How does a binder grip a surface where greasy rings and charged groups sit side by side? The target here, a YwqK family toxin-antitoxin system antitoxin from Rhodospirillales, poses that problem. Its strands display tyrosines and a phenylalanine among acidic and basic residues, so a side chain reaching for a ring must also live with the charges around it.

The target sequence is: MGLFEWIVLGQIMLLLYASNHITKQLGFIFEKLNEQTPIISIEDLVEREGLKYVKFTDIPLTGPAEGKDEDGFFVKRNYKDGKLNGVYEYYDNKGQLDSKRTYRNGELV

The starting binder is a 112-residue nanobody: EVQLVESGGGLVQAGGSLRLSCVASGISVSDDVMAWYRQPPGNERDWVATIGQRSTNYADSVKGRFTVSRDNAKNTLYLQMNSLEPEDTATYYCWDRFREIWGQGTLVTVSS

In silico complex, binder last:
Amino acid sequence: MGLFEWIVLGQIMLLLYASNHITKQLGFIFEKLNEQTPIISIEDLVEREGLKYVKFTDIPLTGPAEGKDEDGFFVKRNYKDGKLNGVYEYYDNKGQLDSKRTYRNGELV
Amino acid sequence: EVQLVESGGGLVQAGGSLRLSCVASGISVSDDVMAWYRQPPGNERDWVATIGQRSTNYADSVKGRFTVSRDNAKNTLYLQMNSLEPEDTATYYCWDRFREIWGQGTLVTVSS
């Protein structure tokens, strides 16, 4: 076991020892990647064929976006593969959270 | 399934008043963030007013003249328009923010 210096690559070896440890490590890695991901501005989003993209990109957005919509209201939205997925927060003209809703695959839950 | 149907538009003299209605089905107007927009002839759609759960907000051009409200028993959103001006001539639309659903619009014409 200690003779193999390369990390346990992917899920094959980690699945052999402890799926619980794999789950915890993946969660930590995802949290670290999410912390380093820049917040996408709503103003930088475009829609093509029903999916949201960051302008000048070819991959549908996955991740949070926030900023003022076209009417000047602050919103925080979450996307997966270009569709609303997760929490959508609407803020009023005074910057206070007014309401929020949860989406899955573009649909309200 | 979810529908918004506007009504109450028509021809009115400058200085007059109209009340528009937006009847919702498939949603509860009390639980949502809803808005009025208008599209003047040959122009882009402009925001008019938004009613949320905490506050109501108006575009500067209509503030003090227009009032948005809702009647939860009738599941209806209202836009009371007073002191109408020819520049208020437009097709008025009701909009649901979270479902991103528009009504078909109702035409308001304000004559000088």

Residues are numbered sequentially along each chain, not by an antibody scheme. Every structure here, and every gain, loss or tie, is a computed estimate rather than a measurement. Each trial mutates the running best and is compared with it.

## Trial 1: Reversing a charge

Would R97E give a better binder? No, it is predicted to give a worse one. The binder's R97, in CDR3, forms a salt bridge with target D69 but sits near the positive R77. Glutamate reverses this, pairing with R77 and crowding D69. It keeps a hydrogen bond to target Y88 but no longer rests against that ring.

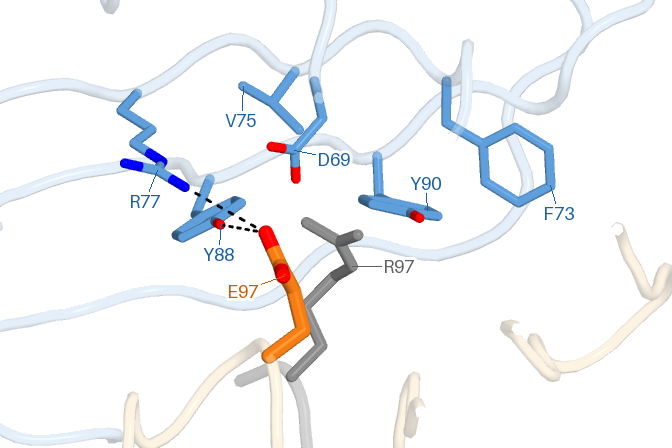
R97E near target D69, R77, Y88 and Y90, with the old side chain gray, the new one orange and target residues blue. The close-ups each come from a single predicted structure, whose polar contacts are dashed; the text counts only contacts that most of the models share.

## Trial 2: Arginine in CDR2

Would G52R loosen the binder's grip? Yes, the predicted loss is large. Glycine only grazes target D98, whereas arginine forms a salt bridge with it and reaches F73, Y90 and D92. However, the binder's Q53 and R54 both lose their backbone hydrogen bonds to D98, suggesting that the long, charged side chain disturbs the loop.

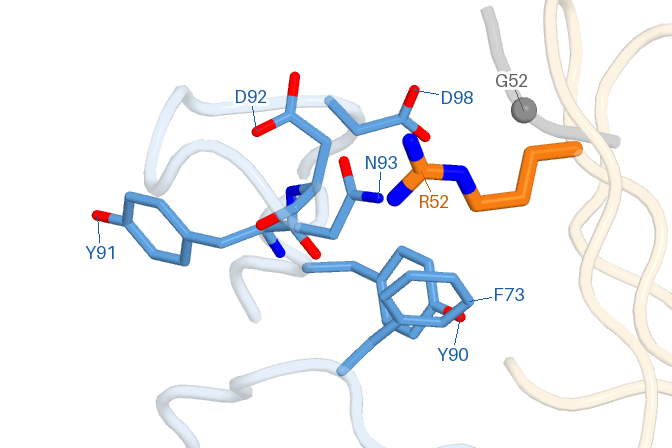
G52R with target F73, Y90, Y91, D92 and D98.

## Trial 3: Proline in CDR1

How does V33P look for binding? Unremarkable, with predicted binding about the same. Both small, nonpolar side chains lean on target Y90. Nearby, the binder trades a backbone hydrogen bond from D31 to target R101 for a salt bridge from D32.

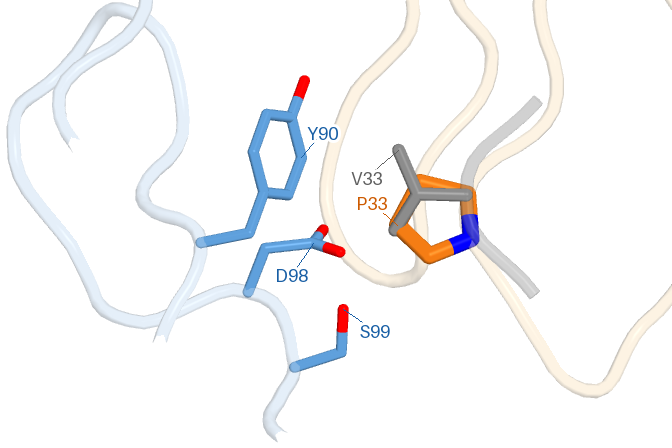
V33P beside target Y90, D98 and S99.

## Trial 4: Histidine at 97

Does R97H raise affinity, lower it or leave it alone? It is neutral in the prediction. Histidine keeps the hydrogen bond to target Y88 and the contacts with Y88 and Y90. It gives up both the attraction to D69 and the repulsion from R77, which may roughly cancel.

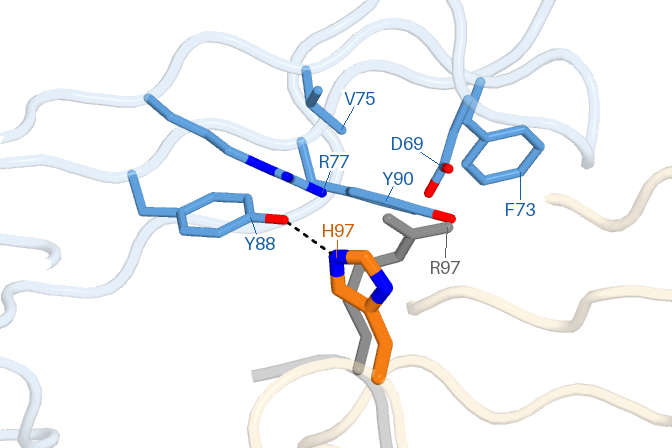
R97H among target D69, R77, Y88 and Y90.

## Trial 5: Arginine at 53

Does Q53R reduce the binder's hold? No, the modelled hold is essentially unaffected. This CDR2 residue hydrogen-bonds to target D98 through its backbone, which arginine does equally well. It gains some packing against D98, while the binder's R54 loses its own.

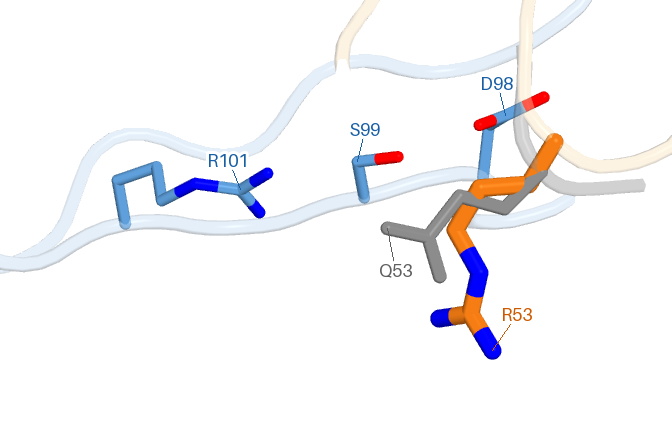
Q53R near target D98, S99 and R101.

## Trial 6: Leucine in CDR3

Does F98L weaken binding? Yes, the prediction says it does. The binder's F98 lies against target Y88, Y90, S99, R101 and L108. Leucine keeps only Y88 and R101 among these, plus the backbone hydrogen bond to Y103. It seems too small to cover the patch.

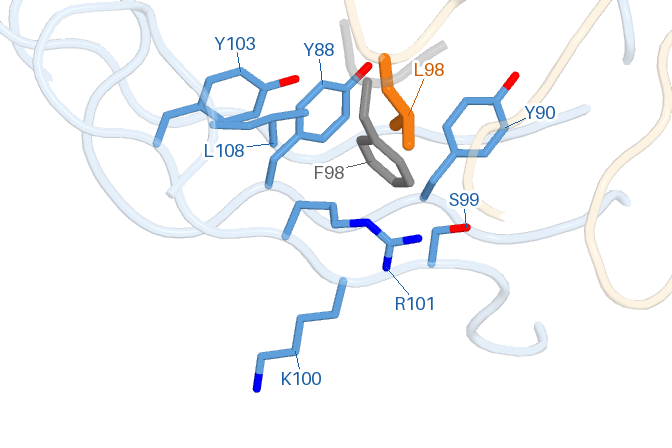
F98L with target Y88, Y90, S99, R101, Y103 and L108.

## Trial 7: Tryptophan in CDR3

Would F98W make a better binder? Yes, predicted binding improves. Tryptophan retains all of phenylalanine's contacts and extends to target K100. Its broad, flat rings probably suit a surface made of tyrosines and long side chains. F98W joins the running best.

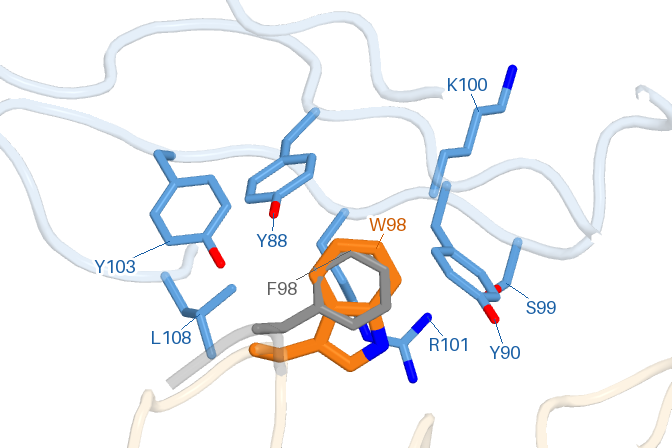
F98W with target Y88, Y90, K100, R101 and L108.

## Trial 8: Glutamate beside tryptophan

With W98 in place, would R97E cost the binder grip? Yes, the modelled grip loosens. Once more, a salt bridge to target D69 is exchanged for one to R77, leaving two acids close together. The binder's framework Y37 also lets go of target D71, and its W98 loses touch with L108.

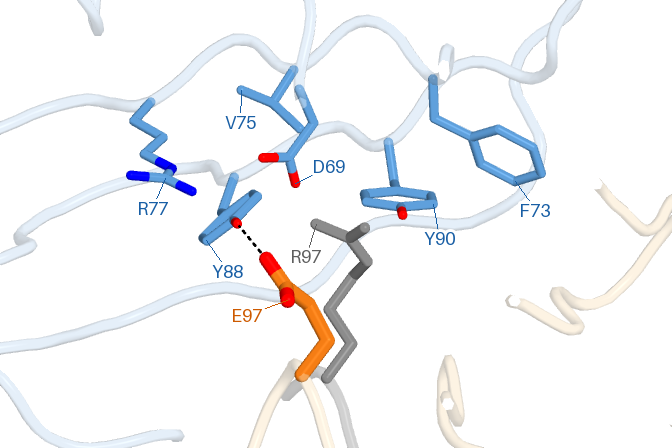
R97E with target D69, R77, Y88 and Y90.

## Trial 9: Valine in CDR1

How does D32V look? Predicted binding hardly changes. In this design the binder's aspartate only brushes target R101, and valine does the same, so there is little to gain or lose.

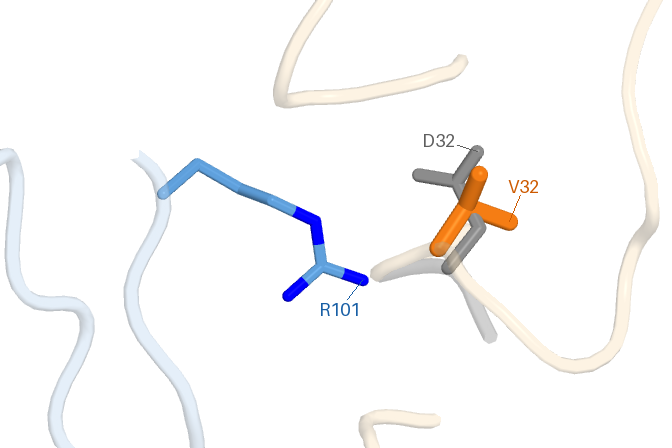
D32V next to target R101.

## Trial 10: Isoleucine in CDR2

Is G52I affinity-enhancing, affinity-reducing or neutral? It is predicted to enhance affinity. Where glycine offers almost nothing, isoleucine nestles against target F73, Y90, D92 and D98. Arginine reaches these too, but a compact hydrophobic side chain apparently fits without costing the loop its backbone bonds to D98.

Elsewhere, the binder's D32 gains a salt bridge to target R101, and its Y37 shifts from D71 to E70. G52I is carried forward with F98W.

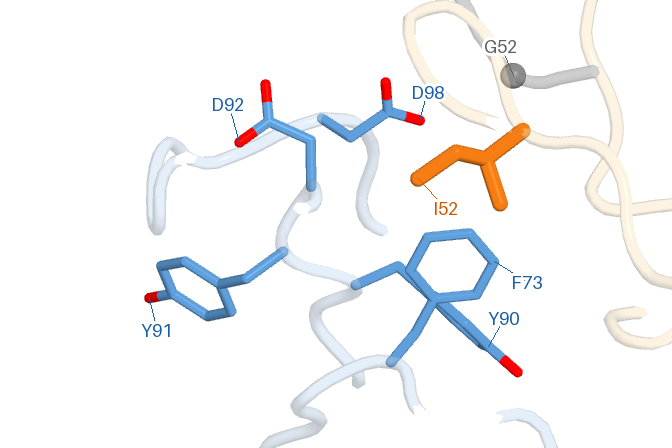
G52I among target F73, Y90, D92 and D98.

## Trial 11: Moving a branch

Does I52L lessen the hold? No, the computed hold is about the same. Leucine touches the same target residues, F73, Y90, D92 and D98, suggesting that size and greasiness matter more than where the side chain branches.

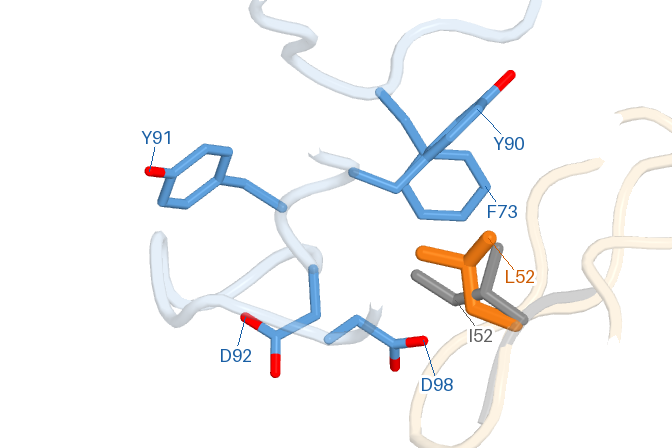
I52L among target F73, Y90, D92 and D98.

## Trial 12: Glutamate on the current background

With both I52 and W98 present, does R97E weaken binding? No, here it is predicted to strengthen it. In this running best, the binder's R97 has already lost its salt bridge to target D69 and its hydrogen bond to Y88, yet remains near R77. Glutamate restores the Y88 bond, keeps both tyrosine contacts and removes that repulsion, although it sits near D69.

The likely lesson is that a mutation's value depends on what the old residue is doing in that particular design. R97E joins the running best.

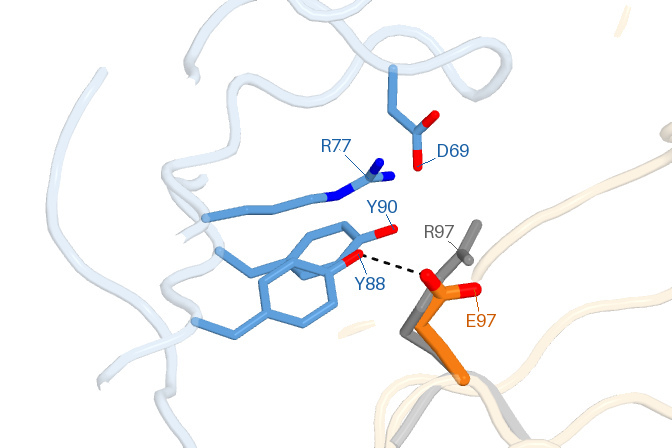
R97E beside target D69, R77, Y88 and Y90.

## Trial 13: Glycine at 55

Would S55G give a better binder? No, an equivalent one is predicted. This CDR2 serine touches target F73 and N93 and hydrogen-bonds to the N93 backbone. Glycine keeps only a glancing contact with F73, so those interactions appear dispensable.

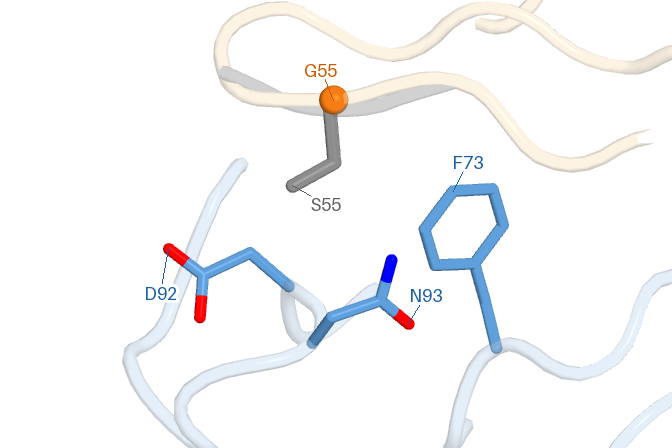
S55G near target F73, D92 and N93.

## Trial 14: An acid in CDR1

Would V33E loosen the grip? Yes, and the predicted drop is large. Glutamate keeps valine's contact with target Y90 and adds a hydrogen bond to it, but brings negative charge close to D69 and D71. Repulsion probably outweighs the new bond. The binder's W98 also loses contact with target K100.

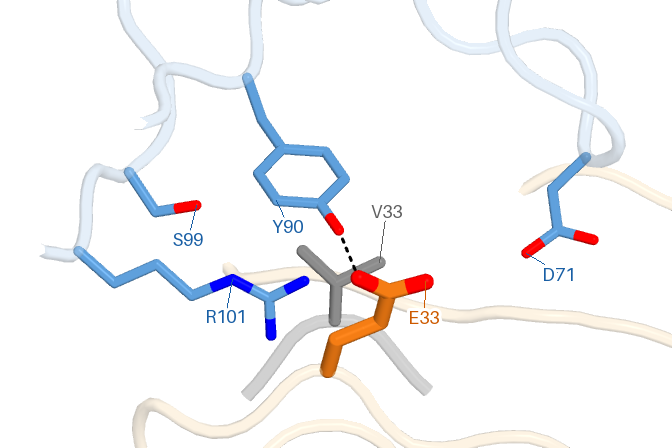
V33E with target D71, Y90, S99 and R101.

## Trial 15: Leucine at 52 again

How does I52L look now that the binder carries E97? Still unremarkable, with no clear change in predicted binding. Leucine again matches isoleucine's contacts, though the binder's N57 drops a hydrogen bond to target N93. I52 stays.

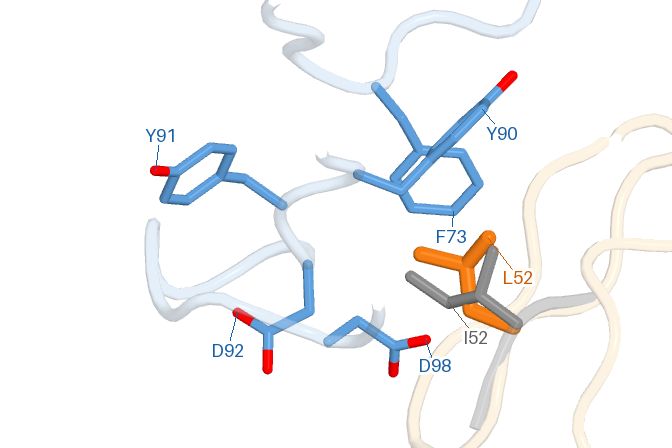
I52L with target F73, Y90, D92 and D98.

## Trial 16: Isoleucine in CDR3

Does W98I enhance affinity, reduce it or do neither? It is predicted to reduce it sharply. Isoleucine keeps target R101 and the backbone bond to Y103, and picks up L108, but abandons Y88, Y90, S99 and K100. As with leucine, hydrophobicity alone seems no substitute for a wide aromatic face.

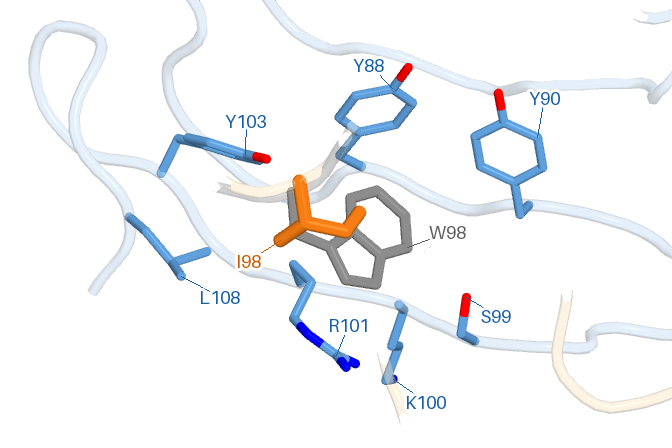
W98I with target Y88, Y90, S99, K100, R101 and L108.

## Trial 17: Asparagine at 55

Does S55N reduce the hold? No, the modelled hold barely moves. Asparagine reproduces serine's contacts with target F73 and N93, including the hydrogen bond to the N93 backbone.

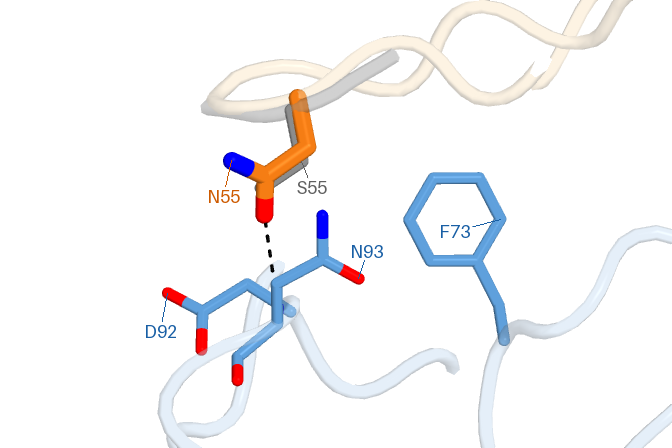
S55N near target F73, D92 and N93.

## Trial 18: Alanine at 55

Does S55A weaken binding? No, predicted binding looks unaffected. Alanine still touches target F73 but loses N93, having no hydroxyl to bond with. Together with glycine and asparagine, it marks this position as tolerant.

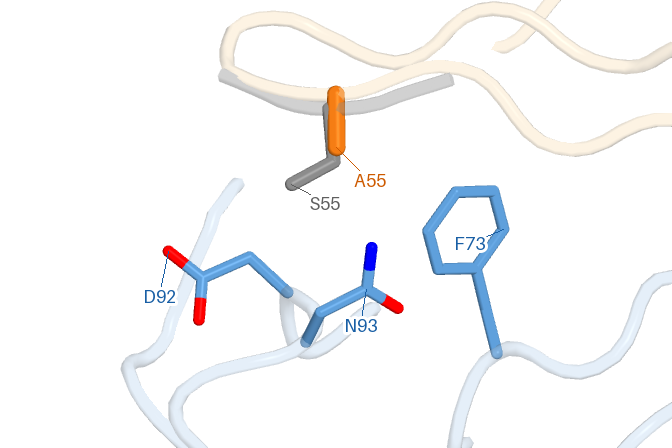
S55A near target F73, D92 and N93.

## Trial 19: Glutamine in CDR3

Would R99Q make a better binder? No, the prediction is about even. The binder's arginine only skims target L108, and glutamine settles more closely against it, but that contact brings no evident benefit.

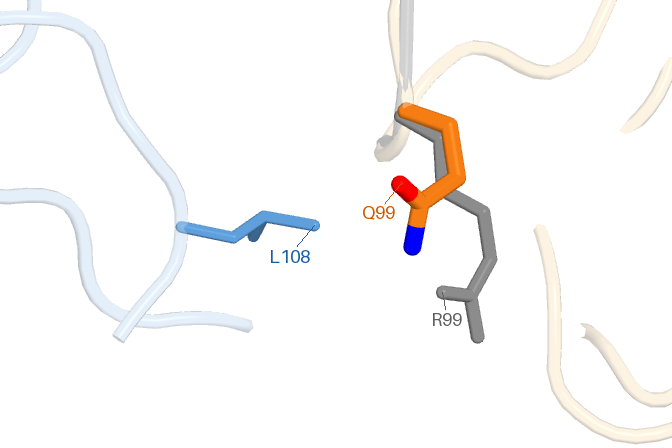
R99Q beside target L108.

## What this target wants

The best design overall carries G52I+R97E+F98W. It is predicted to bind far better than the start, and its interface is modelled with confidence.

Its sequence is: EVQLVESGGGLVQAGGSLRLSCVASGISVSDDVMAWYRQPPGNERDWVATIIQRSTNYADSVKGRFTVSRDNAKNTLYLQMNSLEPEDTATYYCWDEWREIWGQGTLVTVSS

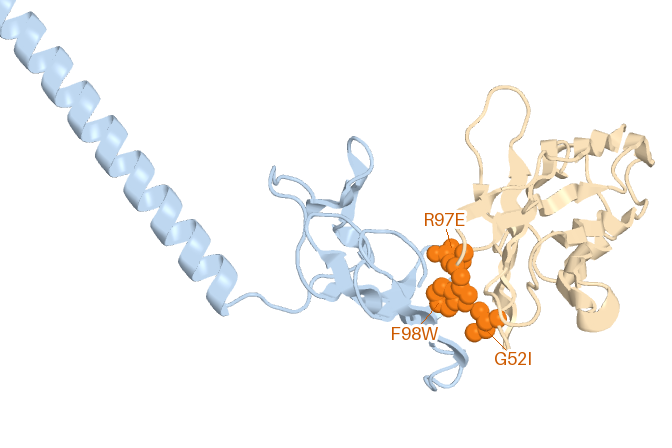
The final complex, with the target pale blue, the binder pale orange and side chains that differ from the start as orange spheres.

The predictions favor two anchors on the binder. Position 98 calls for a large aromatic, with tryptophan the best tried, spread over target Y88, Y90 and R101. Position 52 calls for isoleucine or leucine against target F73 and Y90, with the backbone bonds from binder residues 53 and 54 to target D98 intact.

Binder position 97 sits between opposite charges, target D69 and R77, and hydrogen-bonds to Y88. Glutamate is favored there only once I52 has joined W98. Position 33 does well with a small nonpolar residue against target Y90, while positions 32, 53, 55 and 99 tolerate the substitutions tried.

The predictions argue against leucine or isoleucine at 98, arginine at 52 and glutamate at 33. A new salt bridge or hydrogen bond on this surface has to be weighed against the contacts it displaces and the like charges it approaches.